The starting design is a 117-residue nanobody that sits against a helix and the neighbouring loops of its target, a DsbA family protein from Gammaproteobacteria.

Target sequence: MSLRIAVSSQDHMQGNPDAIIELVEYGDYQCPYCGEAYPNVKKVQEVLGNKLRFIFRNFPLEAHPNALHAAIAAEVAGDMGKFWEMHDMLYENQNQLDDAHLITFVQKLGLNVKEFEEKFSESKYVERVEKDMEGALRSGLNGTPSFYINGVKYNGSYEASEILAYIENL

Starting nanobody: EVQLVESGGGLVQTGGSLRLSCTASGSFFSGFLTGWYRQVPGTQYELVAGIIWSTIPVYEDSVKGRFTISRDNAKNTLYLQMNSLKPEDTGMYYCAGPSGEGFELSWGQGTQVTVSS

The two are predicted to dock like this:
Amino acid sequence: MSLRIAVSSQDHMQGNPDAIIELVEYGDYQCPYCGEAYPNVKKVQEVLGNKLRFIFRNFPLEAHPNALHAAIAAEVAGDMGKFWEMHDMLYENQNQLDDAHLITFVQKLGLNVKEFEEKFSESKYVERVEKDMEGALRSGLNGTPSFYINGVKYNGSYEASEILAYIENL
Amino acid sequence: EVQLVESGGGLVQTGGSLRLSCTASGSFFSGFLTGWYRQVPGTQYELVAGIIWSTIPVYEDSVKGRFTISRDNAKNTLYLQMNSLKPEDTGMYYCAGPSGEGFELSWGQGTQVTVSS
Repeated sequence: MSLRIAVSSQDHMQGNPDAIIELVEYGDYQCPYCGEAYPNVKKVQEVLGNKLRFIFRNFPLEAHPNALHAAIAAEVAGDMGKFWEMHDMLYENQNQLDDAHLITFVQKLGLNVKEFEEKFSESKYVERVEKDMEGALRSGLNGTPSFYINGVKYNGSYEASEILAYIENL
Repeated sequence: EVQLVESGGGLVQTGGSLRLSCTASGSFFSGFLTGWYRQVPGTQYELVAGIIWSTIPVYEDSVKGRFTISRDNAKNTLYLQMNSLKPEDTGMYYCAGPSGEGFELSWGQGTQVTVSS
């Protein structure tokens, strides 16, 4: 299936906004496979440089008890100016995603803890995560990680060399 | 592996109702069963109705108010109640849920819905 929800200014985007290659990930911060993909995505970004834009969307799986709160934490941090820093912190600490550790990450990122806690309970952040999941369902996704490259579902392995080889043959 | 079996399709007149069922067996994933999709010949698969976290329904705009998705976790069964059916609802209906590997959509075999004028 193709990507049904086009990338827009409302997405979390990293890299060159005018890049010719668009990599979209639907991911779960507690998913071990997403954790394995994380360093490979970093390598793809490093190799492609200005040729790539990377978009991350939420797909917290119900089987992962801390995934929803981790996704909300990234969205709150995003409104506080540090989405990608929290995103990286969550994937680099997948064994420590309970609410107490989320507060520790907020402190390490230099964010105001009281402001974070107030925002964390606001409905708009869970609604943002739910909107990402609706878009995933519309695209036919039922697992993580899922990648789309220029709107086409990528079904290969998440090794950086294989992703790069796929992109080279576009 | 998850096996999905759809049932409840058939021929019905415009304005009629059908109730589709999808039963999952094998590795049970309550809360991961994604929903119902349909294919009209010559088209791509489209989401008809889905469930987020086993409780939050999502509907394609053309079926809102007419279709209702629900799930019975005790029976590992996903339902689609289809009311006020129209000829444009004709198609093959599939339920979908997670594969054991997490990267591919699992499909059932499908159940045909035909709505006559």

Residues are numbered sequentially along each chain, not by an antibody scheme. Nothing here has been assayed: every structure and every effect on binding is a model's prediction.

The nanobody's CDR2 loop lies along the target helix that carries Glu130, Met133 and Glu134, with binder Trp53 reaching across to target Pro60 and Leu68. Farther along, binder Tyr37, Leu47, Tyr59 and Glu60 gather around target Leu137 and Arg138. CDR3 makes backbone hydrogen bonds to target Asn142 and Thr144, while CDR1 rests its Phe32 on target Glu62.

The first variant combines F32R, G50A and V58I, and its predicted effect is to reduce binding. In the starting binder, Phe32 and Val58 lie against target Glu62 and Glu134, and Gly50 grazes target Leu137. The variant cannot be placed reliably, so its contacts cannot show whether the added charge or the added bulk is responsible.

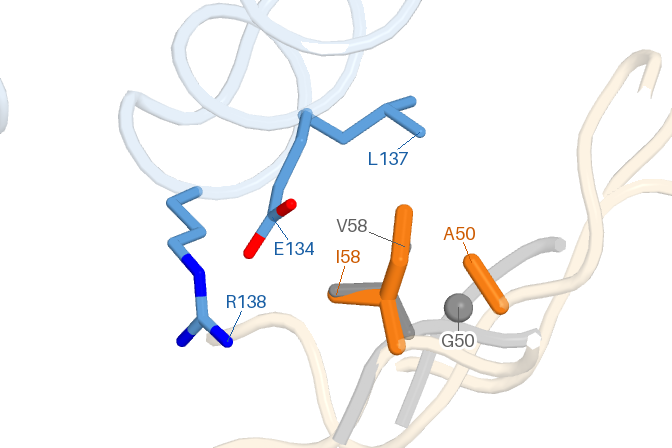
Swaps V58I and G50A near target Glu134, Leu137 and Arg138, with old side chains gray, new ones orange and target residues blue. Here and below, any dashes link polar atoms that lie close in one sampled model; some don't hold up in repeat predictions, and the text doesn't count them.

For G31L, F32Y and Y59N, the prediction is that binding is sharply down. Binder Gly31 has no steady partner to lose, but the other swaps alter the ring on target Glu62 and the residue whose backbone bonds to target Arg138. No dependable pose emerges to separate their effects.

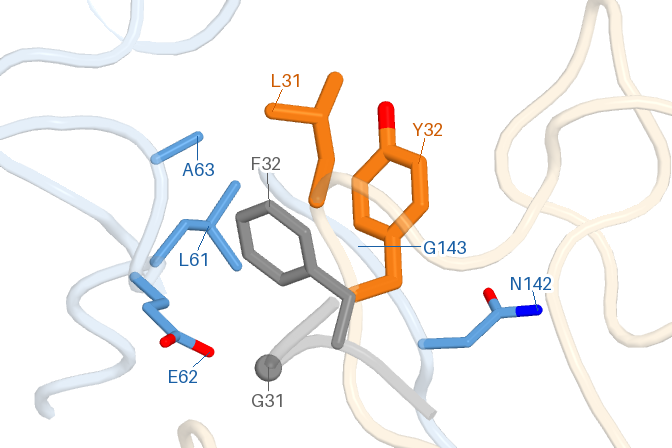
Swaps F32Y and G31L beside target Leu61, Glu62 and Ala63.

The computed outcome of G97D, P98S and L105Y is a large loss of binding. All three original residues lie by target Asn142, which takes a hydrogen bond from the backbone of binder Gly97. Larger side chains may crowd this spot, although the variant's placement is too uncertain to show it.

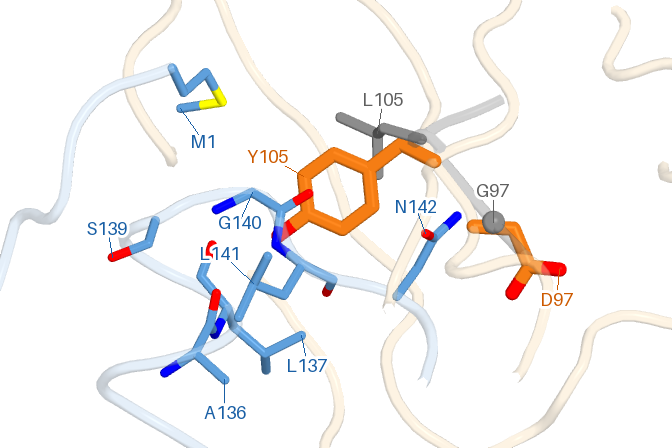
Swaps L105Y and G97D, laid onto the earlier pose, with target Gly140, Leu141 and Asn142.

What I51S, W53L and I56E are expected to do is weaken binding. The swaps shrink binder Ile51 and the broadly packed Trp53, and put a carboxylate where binder Ile56 touches target Glu130. Repulsion from that acidic helix is plausible, but without a settled pose it remains an inference.

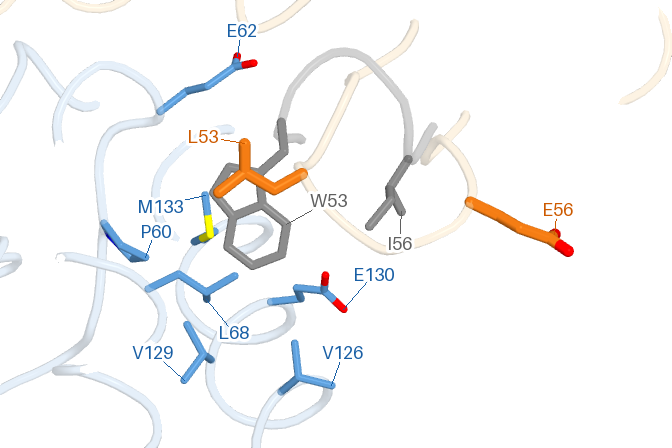
Swaps W53L and I56E with target Leu68, Glu130 and Met133.

The call for W53L, I56R and F103M is that predicted binding is up. Binder Leu53 loses tryptophan's hydrogen bond to target Pro60 but still fits against Leu68, Glu130 and Met133 there. Binder Arg56 forms a salt bridge with target Glu134, and the backbone of binder Ser54 gains a bond to target Glu62. Binder Met103 makes only glancing contact, giving up phenylalanine's packing on target Tyr33, Pro145 and Tyr158.

Since W53L also appears in the preceding variant, a positive charge facing the acidic helix is an attractive explanation, though no swap is isolated. This design becomes the current lead, and all three swaps carry forward.

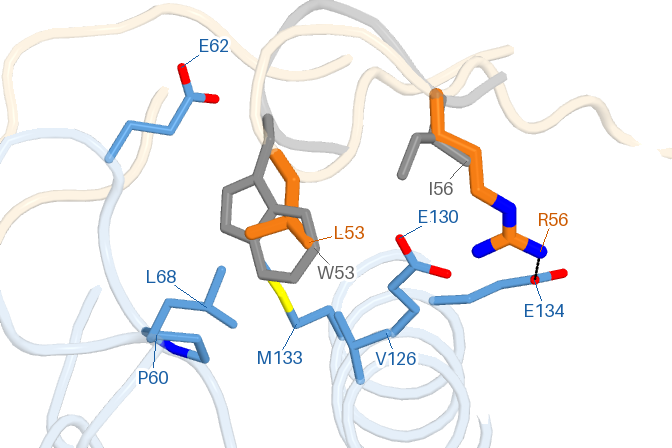
Swaps W53L and I56R with target Leu68, Glu130, Met133 and Glu134.

The modelled outcome of adding G100K, E101R and E104R is a large loss of binding. In the current lead, Glu104 pairs with target Lys153; arginine has the opposite charge to the one that pairing needs, and finds no steady partner. Binder Arg101 still leans on target Tyr33, Lys100 holds nothing, and binder Phe32 leaves target Glu62. The broken salt bridge is a likely contributor.

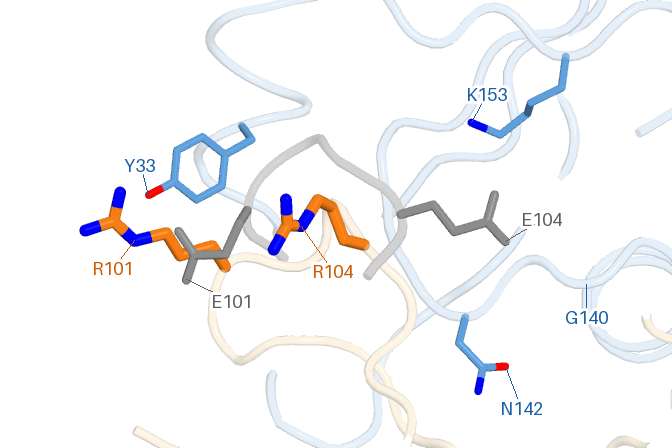
Swaps E101R and E104R with target Tyr33, Asn142 and Lys153.

What R56H, Y59D and G97H do to predicted binding is reduce it greatly. No reliable pose is available, but histidine, shorter and mostly uncharged, is unlikely to sustain arginine's bridge to target Glu134. The other swaps change residues whose backbones bond to target Arg138 and Asn142.

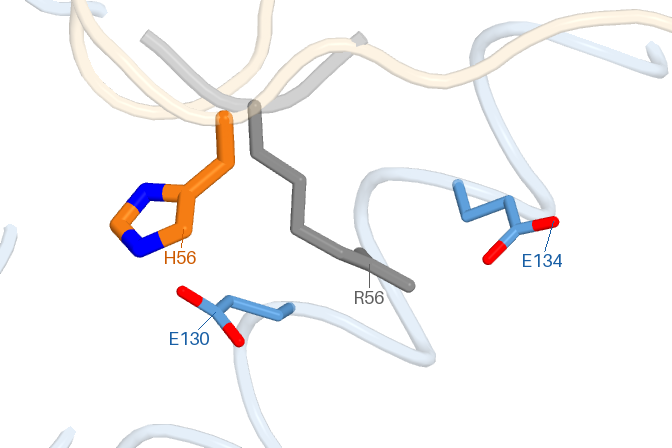
Swap R56H beside target Glu130 and Glu134.

With I51Y, G97I and G100D, computed binding is far down. Binder Ile51 and Gly100 touch the target only lightly, whereas Gly97 bonds to target Asn142. Replacing two glycines may deny CDR3 the backbone shape it needs, but the variant has no trustworthy pose against which to check this.

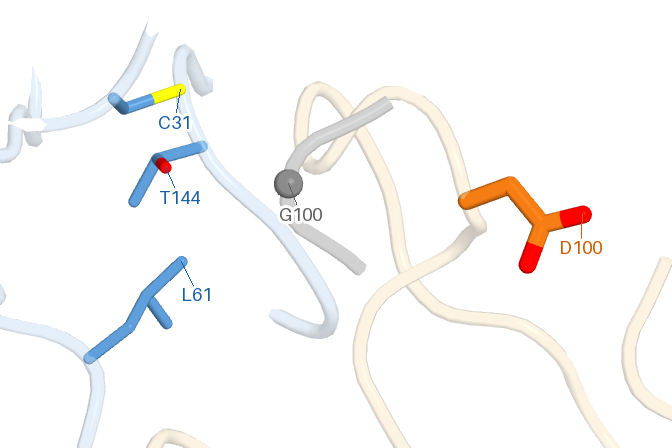
Swap G100D, laid onto the earlier pose, with target Cys31, Leu61 and Thr144.

The expected outcome of S30R, Y59G and G100R is a large loss of binding. The arginines replace residues that merely brush target Ala63 and Thr144. Glycine could in principle keep binder Tyr59's backbone bond to target Arg138, yet losing the ring may loosen the strand that presents it. The model leaves the new arrangement unresolved.

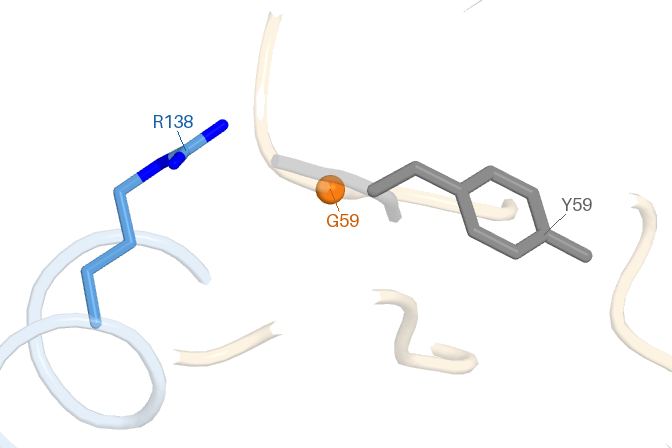
Swap Y59G beside target Arg138.

The S30Y, V58L and Y59R variant is predicted to reduce binding severely. It reshapes binder Val58, which lies on target Glu134, and introduces a positive charge near target Arg138. Its pose is uncertain, and repulsion cannot be the general explanation at binder position 59, since variants with asparagine, aspartate and glycine also fare badly.

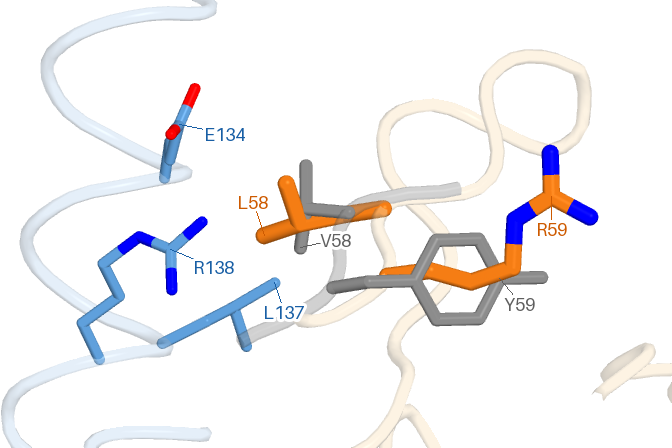
Swaps V58L and Y59R with target Glu134, Leu137 and Arg138.

For I52V, S99T and G102I, the model's call is that binding is down. Binder Val52 keeps contact with target Glu130 and Met133 but no longer reaches Glu134, and binder Thr99 has no steady partner. Binder Ile102 meets target Tyr33 but lacks glycine's backbone bond to target Thr144. The new packing apparently does not repay what is lost.

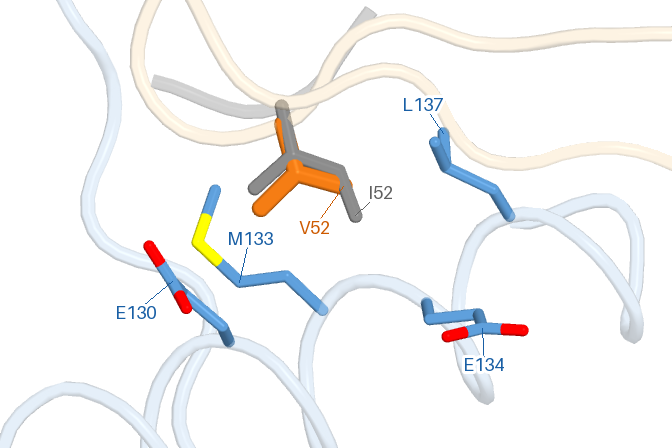
Swap I52V with target Glu130, Met133 and Glu134.

The predicted outcome of F32Y, G100K and L105M is a gain in binding. Binder Tyr32 keeps contact with target Ala63 while releasing Glu62. Where binder Gly100 only skims target Thr144, Lys100 makes a backbone hydrogen bond to target His64. Binder Met105 exchanges leucine's packing on target Asn142 for a backbone bond to the same residue.

Both new bonds use the binder's main chain, suggesting a better-seated CDR3 more than a benefit from lysine's charge. F32Y and G100K have each appeared in losing combinations, so credit belongs to the set. All three carry forward into the current lead.

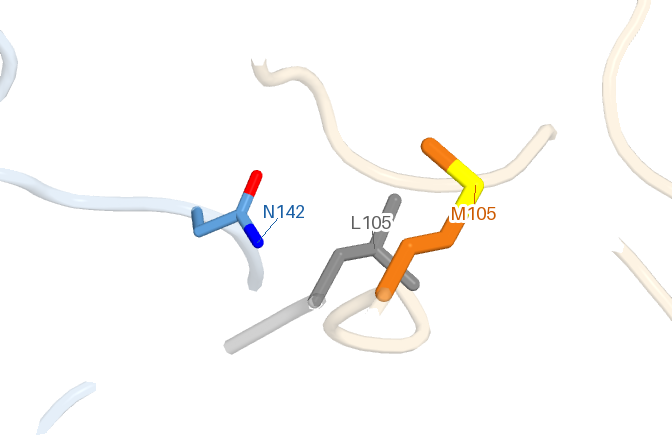
Swap L105M beside target Asn142.

What L53W, E104H and S106T do to modelled binding is lower it. The restored tryptophan reaches target Pro60 and Glu62 but leaves Glu130, and binder Ser54 loses its bond to target Glu62. Binder His104 keeps neither the bridge to target Lys153 nor the packing on Asn142, while binder position 106 stays out of contact. Either of the first two swaps could account for the decline.

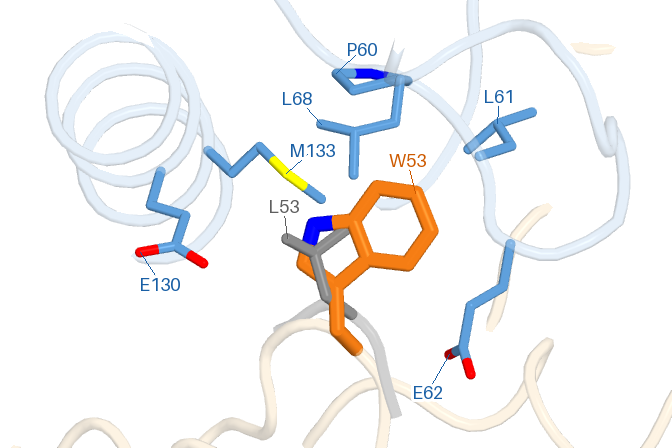
Swap L53W with target Pro60, Glu62, Leu68 and Met133.

The prediction for G102Q, M103F and M105Y is that binding is steeply down. Binder Gln102 and Tyr105 gain packing, on target Tyr33 and on target Leu141 and Asn142 respectively, but the backbone bonds these positions made disappear. Binder residue 103 moves from target Tyr33 to Pro145, and binder Arg56 loses its bridge to target Glu134. Extra bulk in CDR3 seems to disturb even distant contacts.

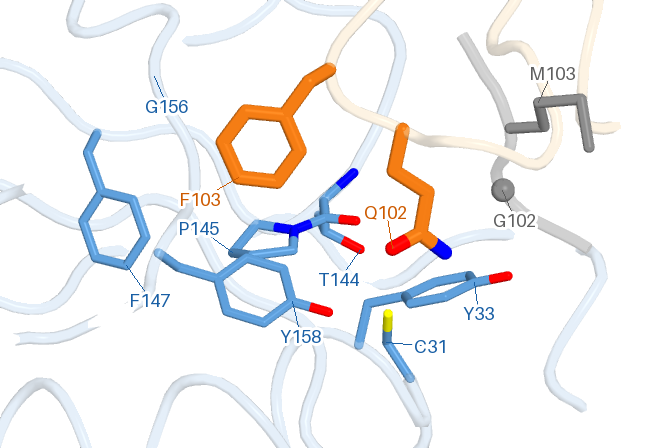
Swaps M103F and G102Q, with the old binder laid onto the new pose, near target Tyr33, Thr144 and Pro145.

The computed result of G50A, G97N and S106H is a large loss of binding. Binder positions 50 and 106 remain marginal, but Asn97 loses glycine's bond to target Asn142. The nanobody shifts: CDR1 gains hydrogen bonds to target Glu62, while binder Tyr37 lets go of target Leu137 and Gly140. This fits a need for glycine at position 97, without isolating it.

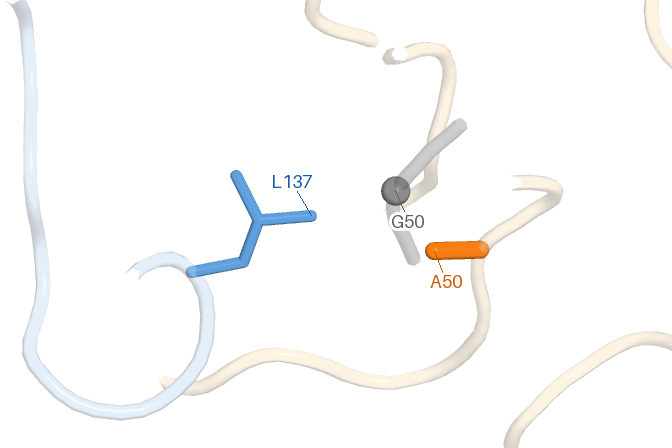
Swap G50A beside target Leu137.

The S54E, E101D and M105F variant is expected to reduce binding. Binder Glu54 puts a negative charge beside target Glu62, where serine had a backbone bond, and the shorter Asp101 loses target Tyr33. Binder Phe105 lies on target Leu141 and Asn142, but the pose shifts and neither it nor binder Gly97 bonds to that asparagine. Repulsion and crowding may both contribute.

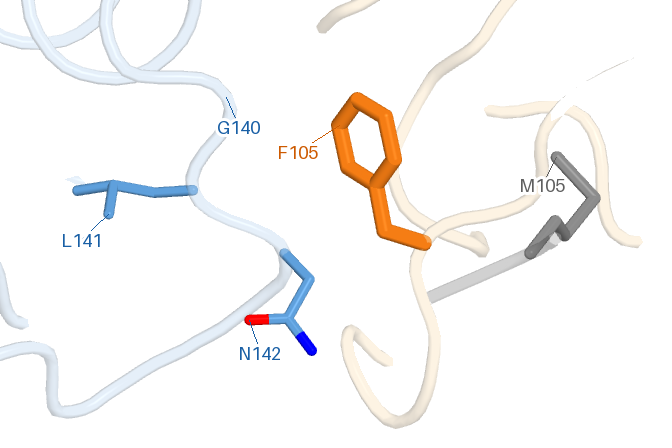
Swap M105F, with the old binder laid onto the new pose, near target Gly140, Leu141 and Asn142.

For I51E, L53I and E104L, predicted binding is far down. Binder Ile53 retains leucine's partners and adds target Val126, while binder Glu51 makes no lasting contact. Binder Leu104 cannot pair with target Lys153, and in the shifted pose binder Ser54 and Arg71 both release target Glu62. The lost polar contacts probably outweigh new ones made by CDR1.

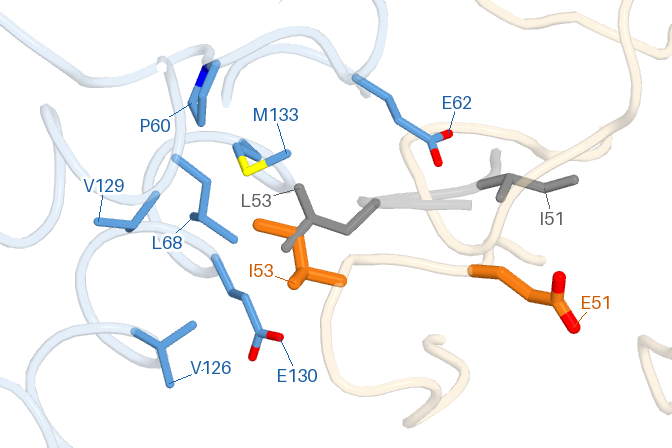
Swaps L53I and I51E with target Leu68, Val126, Glu130 and Met133.

The modelled outcome of V58Q, S99R and G102V is a large loss of binding. Binder Ser99 has no steady contact, but Val58 rests on target Glu134 and binder Gly102 bonds to target Thr144. A branched valine may distort that backbone pairing, though no convincing pose is found to confirm it.

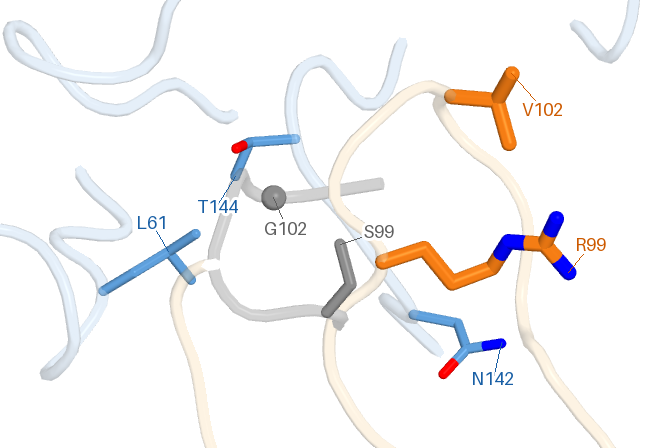
Swaps G102V and S99R, laid onto the earlier pose, with target Leu61, Asn142 and Thr144.

The best design overall carries F32Y, W53L, I56R, G100K, F103M and L105M. It is predicted to bind far better than the start, with moderate confidence in the modelled interface.

Final nanobody: EVQLVESGGGLVQTGGSLRLSCTASGSFFSGYLTGWYRQVPGTQYELVAGIILSTRPVYEDSVKGRFTISRDNAKNTLYLQMNSLKPEDTGMYYCAGPSKEGMEMSWGQGTQVTVSS

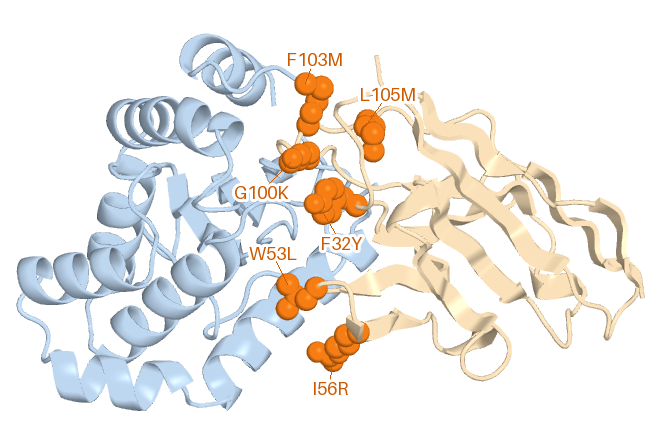
The whole final complex, with the target pale blue, the binder pale orange and side chains that differ from the start as orange spheres.

Because the swaps always come in groups, what this target wants has to be inferred from recurring patterns. Along its helix, the predictions favor aliphatic side chains beside a positive charge. Binder Ile52, Leu53 and Val58 together cover target Leu68, Glu130, Met133 and Glu134, while binder Arg56 pairs with both glutamates. They also favor keeping binder Tyr59, which joins Tyr37, Leu47 and Glu60 around target Leu137 and Arg138. Acidic residues at binder positions 54 and 56 face an already acidic surface and appear only in losing variants.

Along the target's loops, the predictions favor a CDR3 that can bond through its backbone: Gly97 and Met105 to target Asn142, Lys100 to target His64, and Gly102 to target Thr144. Binder Glu101 and Met103 rest on target Tyr33, and binder Glu104 supplies the negative charge for target Lys153. The changes to avoid in this binder loop are side chains at 97 or 102, an aromatic ring at 105 and loss of the acid at 104, each of which accompanies weaker predicted binding every time it appears.